Mutating a minibinder against PTS system cellobiose-specific transporter subunit IIA

The target is PTS system cellobiose-specific transporter subunit IIA: MNPEEVQVAAFEIILNSGNGRTVIHEAFAAMREGNYEDAAQKLEEANDEILLAHQAQTRLLQEYAGGTEIKIEIIMVHAQDHLMTTMTLREVALEMLELYKKVG

The starting binder is: LEEEIRYLESELEYLERERRRAEREGNKFKAEIFRLGEKVIRRIIRTLKKIKNSDHHGHYDGVVEVLLEFAEDVEIIVRILVN

Computed backbone of the complex, before any changes:
């Protein structure tokens, strides 16, 4: 994987994670409206986006483990930040959905 | 919100032009970066338009803010990657 391919992969991680984060926030909006089935569906969609980002991250790790030199740049740090925070946010949103169901 | 949508529509047109230019120049890297940016900015615009036309704008203020921040991130990163 050449340096430009690494940059594209990092950008894809950012974009897929960002898409997932957007969908998670739509799930929160649905929870506030009382639309718990719609919220659950959106959290599943977010999981699909997160999976795509995680697969791209795994490919980068496999390239590194195989001896490929991967230059660490600020974009890769940004990508990991997006991926990890989005994964955590989805986990919290799943718990919030169960709470909304009990209080709503 | 209309102002932000018009701004993003102009940015989408810019990305489309730059992608076509990069394709003509044979620069696959720039073309792919612009293509990815176009795809996401277009999705953001569609979502913002749906929210603008809804009866419950206030319920979605958080979504709008996240979308605008995401669009700004996409624009900044595209610029960095293509110089």
């Amino acid at each position: 994987m050449n340096p430009e391919e690494v940059q594209v992969a990092a950008f894809e991680i950012i974009l897929n994670s960002g898409n997932g984060r957007t969908v998670i926030h739509e799930a929160f909006a649905a929870m506030r409206e009382g639309n718990y089935e719609d919220a659950a569906q959106k959290l599943e969609e977010a999981n699909d986006e997160i999976l795509l980002a995680h697969q791209a991250q795994t490919r980068l790790l496999q390239e590194y483990a195989g001896g490929t030199e991967i230059k660490i740049e600020i974009i890769m740090v940004h990508a990991q930040d997006h991926l990890m925070t989005t994964m955590t946010l989805r986990e919290v949103a799943l718990e919030m959905l169960e709470l909304y169901k009990k209080v709503g | 919100l209309e102002e932000e949508i018009r701004y993003l529509e102009s940015e989408l047109e810019y990305l489309e032009r730059e992608r076509r230019r990069a394709e003509r120049e044979g620069n696959k890297f720039k073309a792919e970066i612009f293509r990815l940016g176009e795809k996401v900015i277009r999705r953001i615009i569609r979502t913002l338009k749906k929210i603008k036309n809804s009866d419950h704008h206030g319920h979605y203020d958080g979504v709008v803010e996240v979308l605008l921040e995401f669009a700004e991130d996409v624009e900044i990163i595209v610029r960095i990657l293509v110089n």

All structures and binding effects described here are computed predictions, not measurements.

Step 1 combines F29Y, I33E, F70P and D73L. In binder helix 2, F29 touches target E4, Q7 and V8, and I33 touches target F11. In helix 3, F70 covers target L15, G18 and N19, while D73 grazes target H78 and H82. The set is predicted to be detrimental to binding and is dropped. No reliable complex emerges. Proline may disrupt helix 3, and glutamate is a poor partner for a phenyl ring, but neither is tested alone.

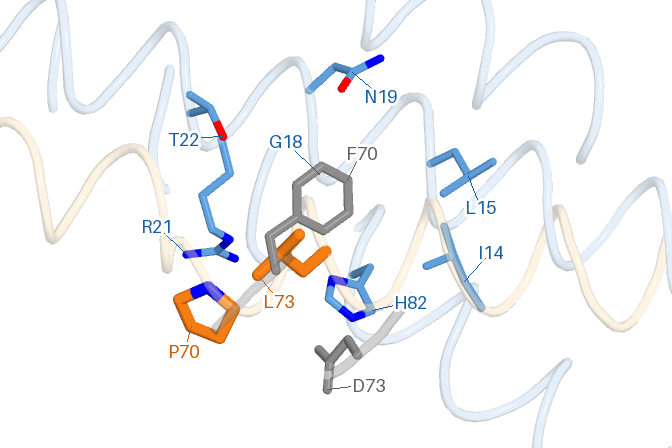
F70P and D73L, overlaid on the earlier pose near target L15, G18, N19 and H82, with old side chains gray, new ones orange and target residues blue. Only one of the repeated predictions is pictured each time, with dashes for its possible hydrogen bonds; only those that persist from model to model count as bonds in the text.

Step 2 tries F29L, L36I, V63L and V66R. Binder F29 lies against target E4, Q7 and V8, and L36 against target F11, E12 and L15. On helix 3, V63 meets target H25 and E26, and V66 meets target R21 and H25. In this variant the predicted interaction is weakened, so the starting design stays. The binder cannot be placed with confidence, leaving no contacts to explain the loss.

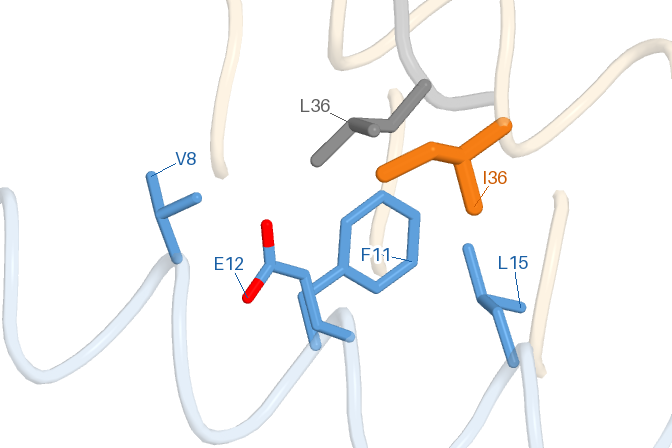
L36I beside target V8, F11, E12 and L15.

Step 3 makes F70N alone, replacing the ring over target L15, G18 and N19. The computed verdict is improved binding, and this becomes the working design. N70 hydrogen-bonds to target T22 and the backbone of target G18. Glycine leaves its backbone accessible, which probably suits a small amide better than a bulky ring. The binder also shifts, gaining salt bridges from its K39 to target E49 and its R43 to target E26, while losing some contact with target Q7, V8 and F11.

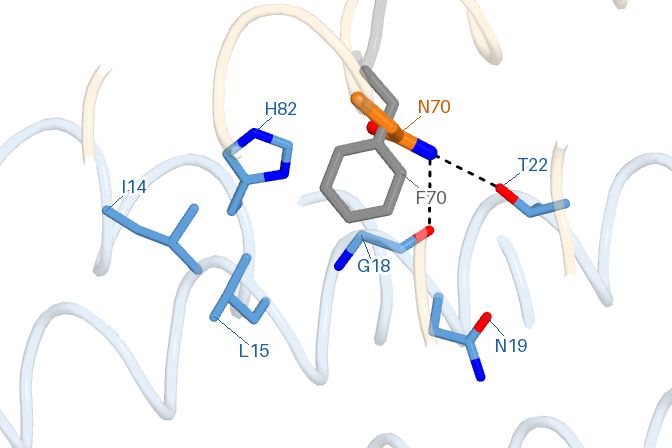
F70N beside target L15, G18, N19 and T22.

Step 4 introduces F29E, R43I, T47N and V66M. Binder F29 now touches target E4, E5 and V8. Further along helix 2, R43 forms salt bridges with target E26 and E45, and T47 hydrogen-bonds to that same E26. Binder V66 still meets target R21 and H25. Predicted affinity falls sharply, and the set is discarded. There is no dependable pose, but removing a positive charge and adding a negative one near target glutamates is a plausible cause.

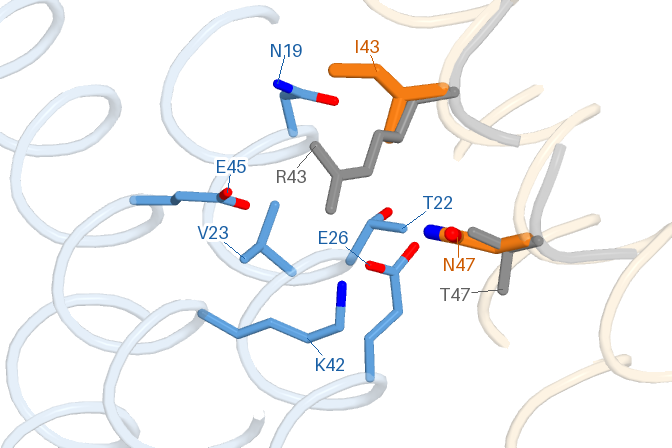
R43I and T47N, overlaid on the earlier pose near target V23, E26, K42 and E45.

Step 5 is I80G, at a helix 3 residue that rests against target F11. Should it be adopted, the target is expected to be held far more weakly, so I80 stays. The variant finds no convincing placement. Glycine removes a hydrophobic side chain and tends to loosen helices, so either the contact or the fold could suffer.

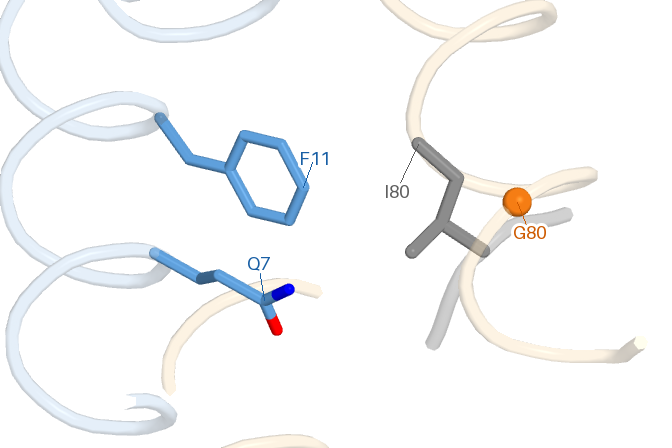
I80G beside target Q7 and F11.

Step 6 pairs E32L with V66I. Binder E32, on helix 2, only brushes target E12, while V66 contacts target R21 and H25. The pair is predicted to be strongly detrimental and is not kept. Without a trustworthy complex, the loss is unexplained and cannot be assigned to either mutation.

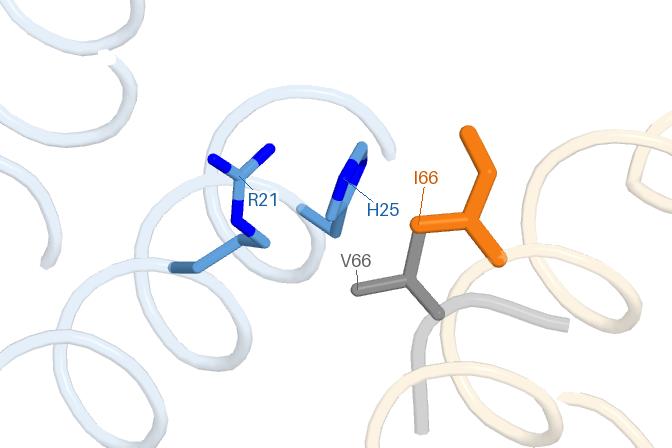
V66I beside target R21 and H25.

Step 7 tests N70D, changing the amide that hydrogen-bonds to target T22 and the G18 backbone. The modelled interaction is greatly weakened, and N70 remains. No clear binding mode is found, but the chemistry suggests a reason. Aspartate is about the size of asparagine, yet it cannot donate a hydrogen bond to a backbone carbonyl, and its charge is costly to bury.

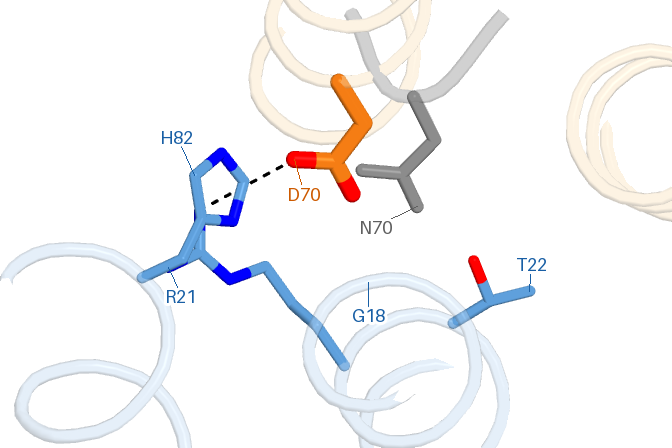
N70D beside target G18, R21, T22 and H82.

Step 8 combines V40M and T47K on helix 2 with V66T and L67Q on helix 3. Beforehand, V40 touches target L15, T47 hydrogen-bonds to target E26, V66 meets target R21 and H25, and L67 touches target T22. The predicted verdict is much improved binding, and all four enter the working design. M40 reaches target L15 and N19, and K47 forms a salt bridge with target E26. T66 hydrogen-bonds to target H25, and Q67 to target T22. The pose shifts, and the salt bridges gained in step 3 disappear. Giving this polar stretch of the target polar partners probably helps, though the credit belongs to the group.

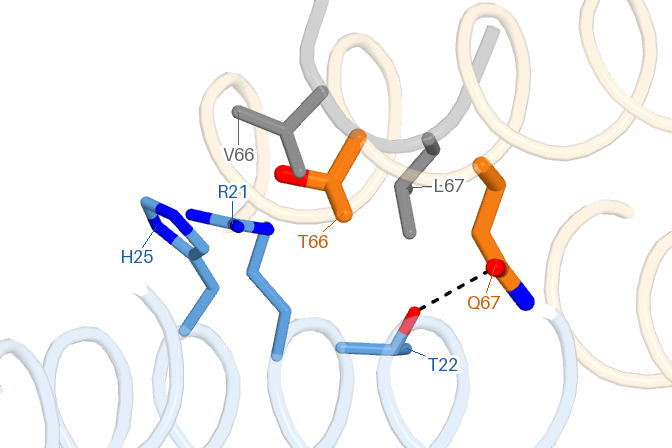
V66T and L67Q beside target R21, T22 and H25.

Step 9 brings G37A and E69S. Binder G37, in helix 2, scarcely reaches target F11, and E69, in helix 3, has no consistent target contact. With these introduced, predicted affinity rises, and both are carried forward. A37 now rests against target F11, while S69 still has no regular partner. The added methyl may fill a gap and steady the helix, although a contribution from S69 cannot be excluded.

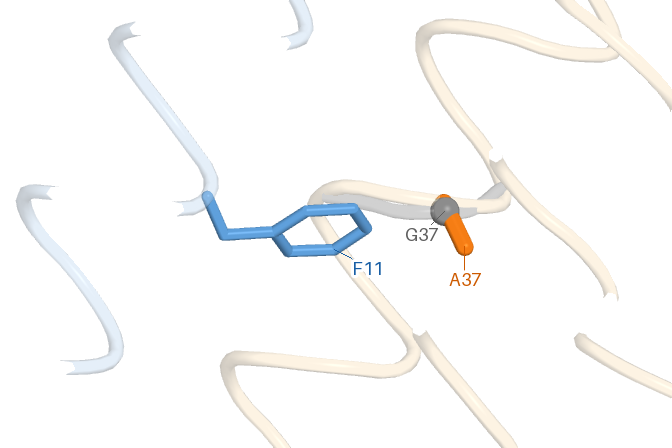
G37A beside target F11.

Step 10 makes V64I, at a helix 3 position with no lasting target contact. Should it be adopted, the target is expected to be held about as tightly, so the working design keeps V64. I64 also stays off the interface, which probably explains why an extra carbon matters little.

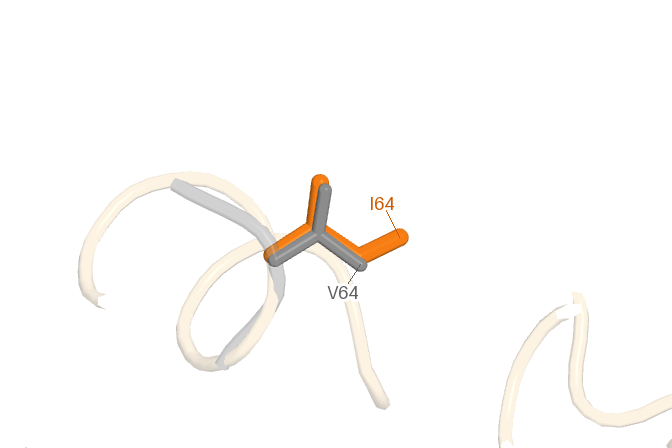
V64I, with no target residue close enough to be drawn.

Step 11 pairs V74T with I77S on helix 3. V74 lightly touches target L15, and I77 sits against target F11 and I14. Applied to this binder, the pair is predicted to be highly detrimental, and it is dropped. No reliable pose results. Both mutations put hydroxyl groups opposite nonpolar target residues, which may undermine hydrophobic packing.

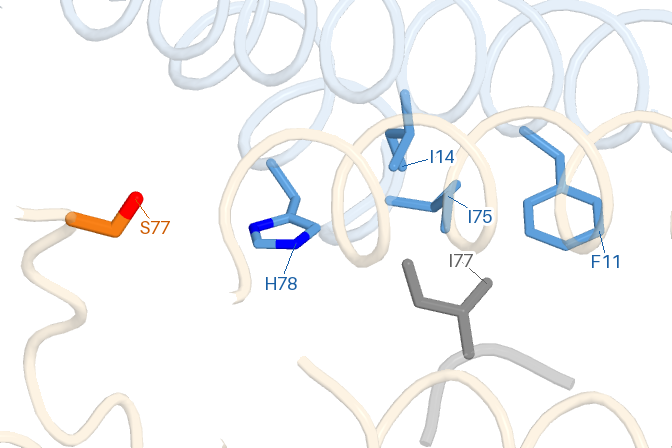
I77S, overlaid on the earlier pose near target F11, I14, I75 and H78.

Step 12 tries A37G and I77T. Both original residues touch target F11, and I77 also touches target I14. The computed interaction is greatly weakened, so both stay as they were. The bound arrangement is uncertain, but each mutation takes nonpolar surface away from target F11, and either could contribute.

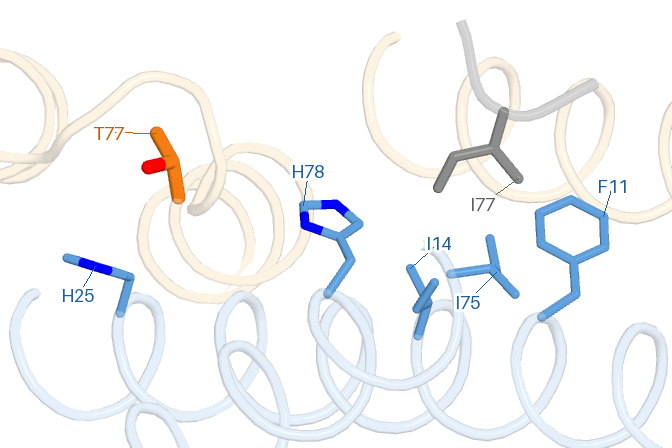
I77T, overlaid on the earlier pose near target F11, I14, I75 and H78.

Step 13 combines I33L and T66S. Binder I33 touches target F11, while T66 contacts target R21, T22 and H25, hydrogen-bonding to the histidine. The predicted verdict is much reduced binding, and the pair is rejected. L33 touches target V8 and F11. S66 still touches target H25, but loses target R21 and moves its hydrogen bond to target T22. Elsewhere, binder F29 loses target Q7. Threonine's methyl may help position its hydroxyl, though the altered shape at position 33 could also matter.

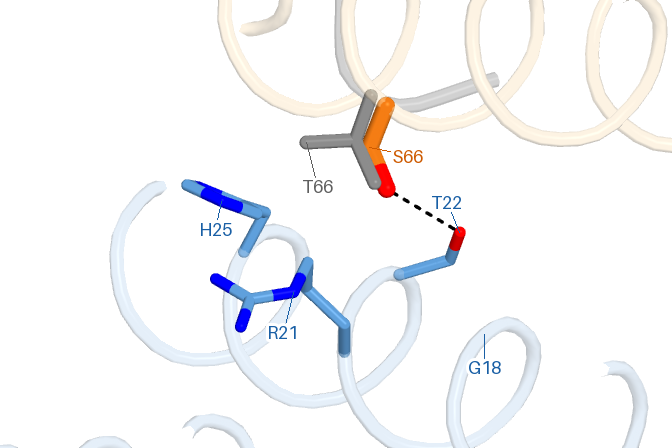
T66S beside target G18, R21, T22 and H25.

Step 14 is E32Q. Binder E32 now touches target V8 and lies near the like charge of target E12. With glutamine introduced, predicted affinity holds roughly steady, and E32 is retained. Q32 keeps the contact with target V8 and removes the charge, suggesting that the repulsion costs little.

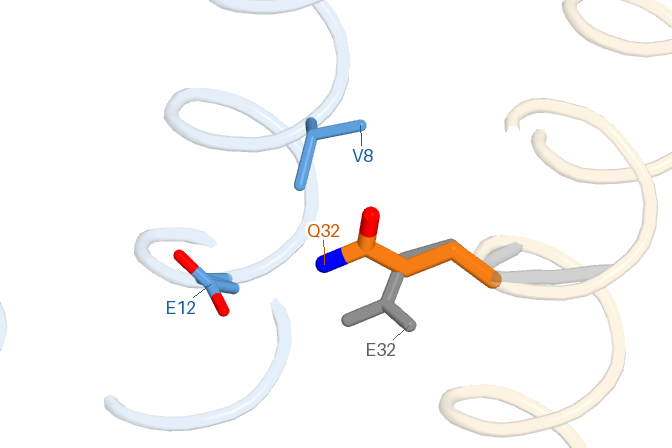
E32Q beside target V8 and E12.

Step 15 makes V63A, where valine lies against target H25 and E26. Should it be adopted, the target is predicted to be held far more weakly, so V63 stays. A63 reaches only target H25, and binder K47 loses its contact with target T22. Valine's branches apparently fill space that alanine cannot, even on this polar surface.

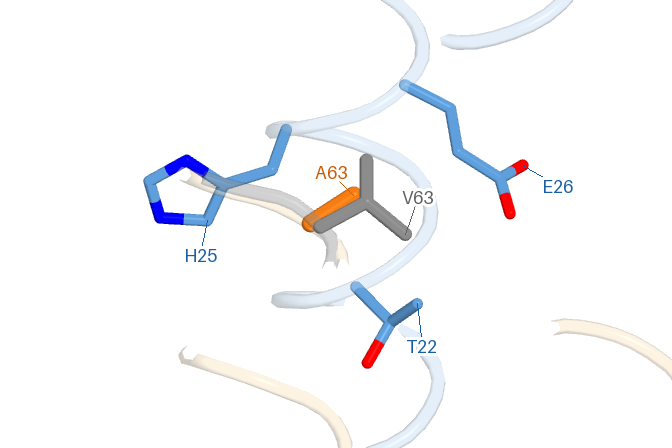
V63A beside target T22, H25 and E26.

Step 16 introduces H59I, Y60S, V63L and I77Y. In the loop before helix 3, H59 touches target R32 and E33, and Y60 touches target A29. V63 meets target H25 and E26, and I77 meets target F11 and I14. The set is predicted to be strongly detrimental and is discarded. I59 moves to target A29, S60 has no stable contact, and L63 keeps valine's partners. Y77 keeps isoleucine's partners and adds target I75 and a hydrogen bond to target H78, while binder D73 loses its own bond to that histidine. The tyrosine may displace a useful interaction, or the loop may lose its hold. New contacts alone do not guarantee a better prediction.

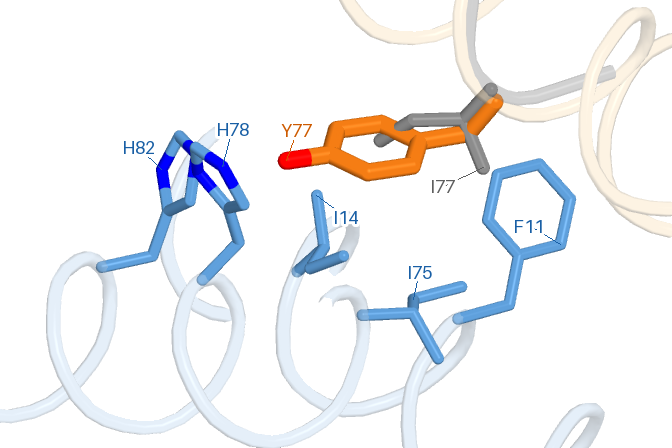
I77Y beside target F11, I14, I75 and H78.

The best design is the one from step 9, predicted to bind far better than the start and modelled with a confident interface. It carries G37A, V40M, T47K, V66T, L67Q, E69S and F70N: LEEEIRYLESELEYLERERRRAEREGNKFKAEIFRLAEKMIRRIIRKLKKIKNSDHHGHYDGVVETQLSNAEDVEIIVRILVN

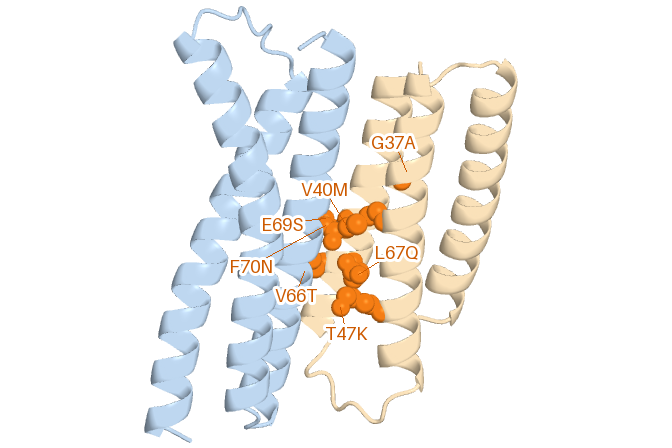
The final complex, with the target pale blue, the binder pale orange and side chains that differ from the start as orange spheres.

The predictions favor a binder that surrounds target F11 with nonpolar side chains, here I33, L36, A37, I77, V78 and L81, with M40 against nearby target L15. Around target G18, T22 and H25, they favor neutral hydrogen-bonding groups, as in binder N70, T66 and Q67, next to the compact bulk of V63. Positive binder residues R43 and K47 pair with target E49 and E26 respectively, and binder D73 hydrogen-bonds to target H78 and H82. The evidence is clearest for binder N70, V63 and I80, each tested alone.

The predictions disfavor aspartate at binder position 70, alanine at 63 and glycine at 80. Less directly, since other mutations came with them, they argue against hydroxyl-bearing residues at 77, proline at 70 and removing the positive charge at 43.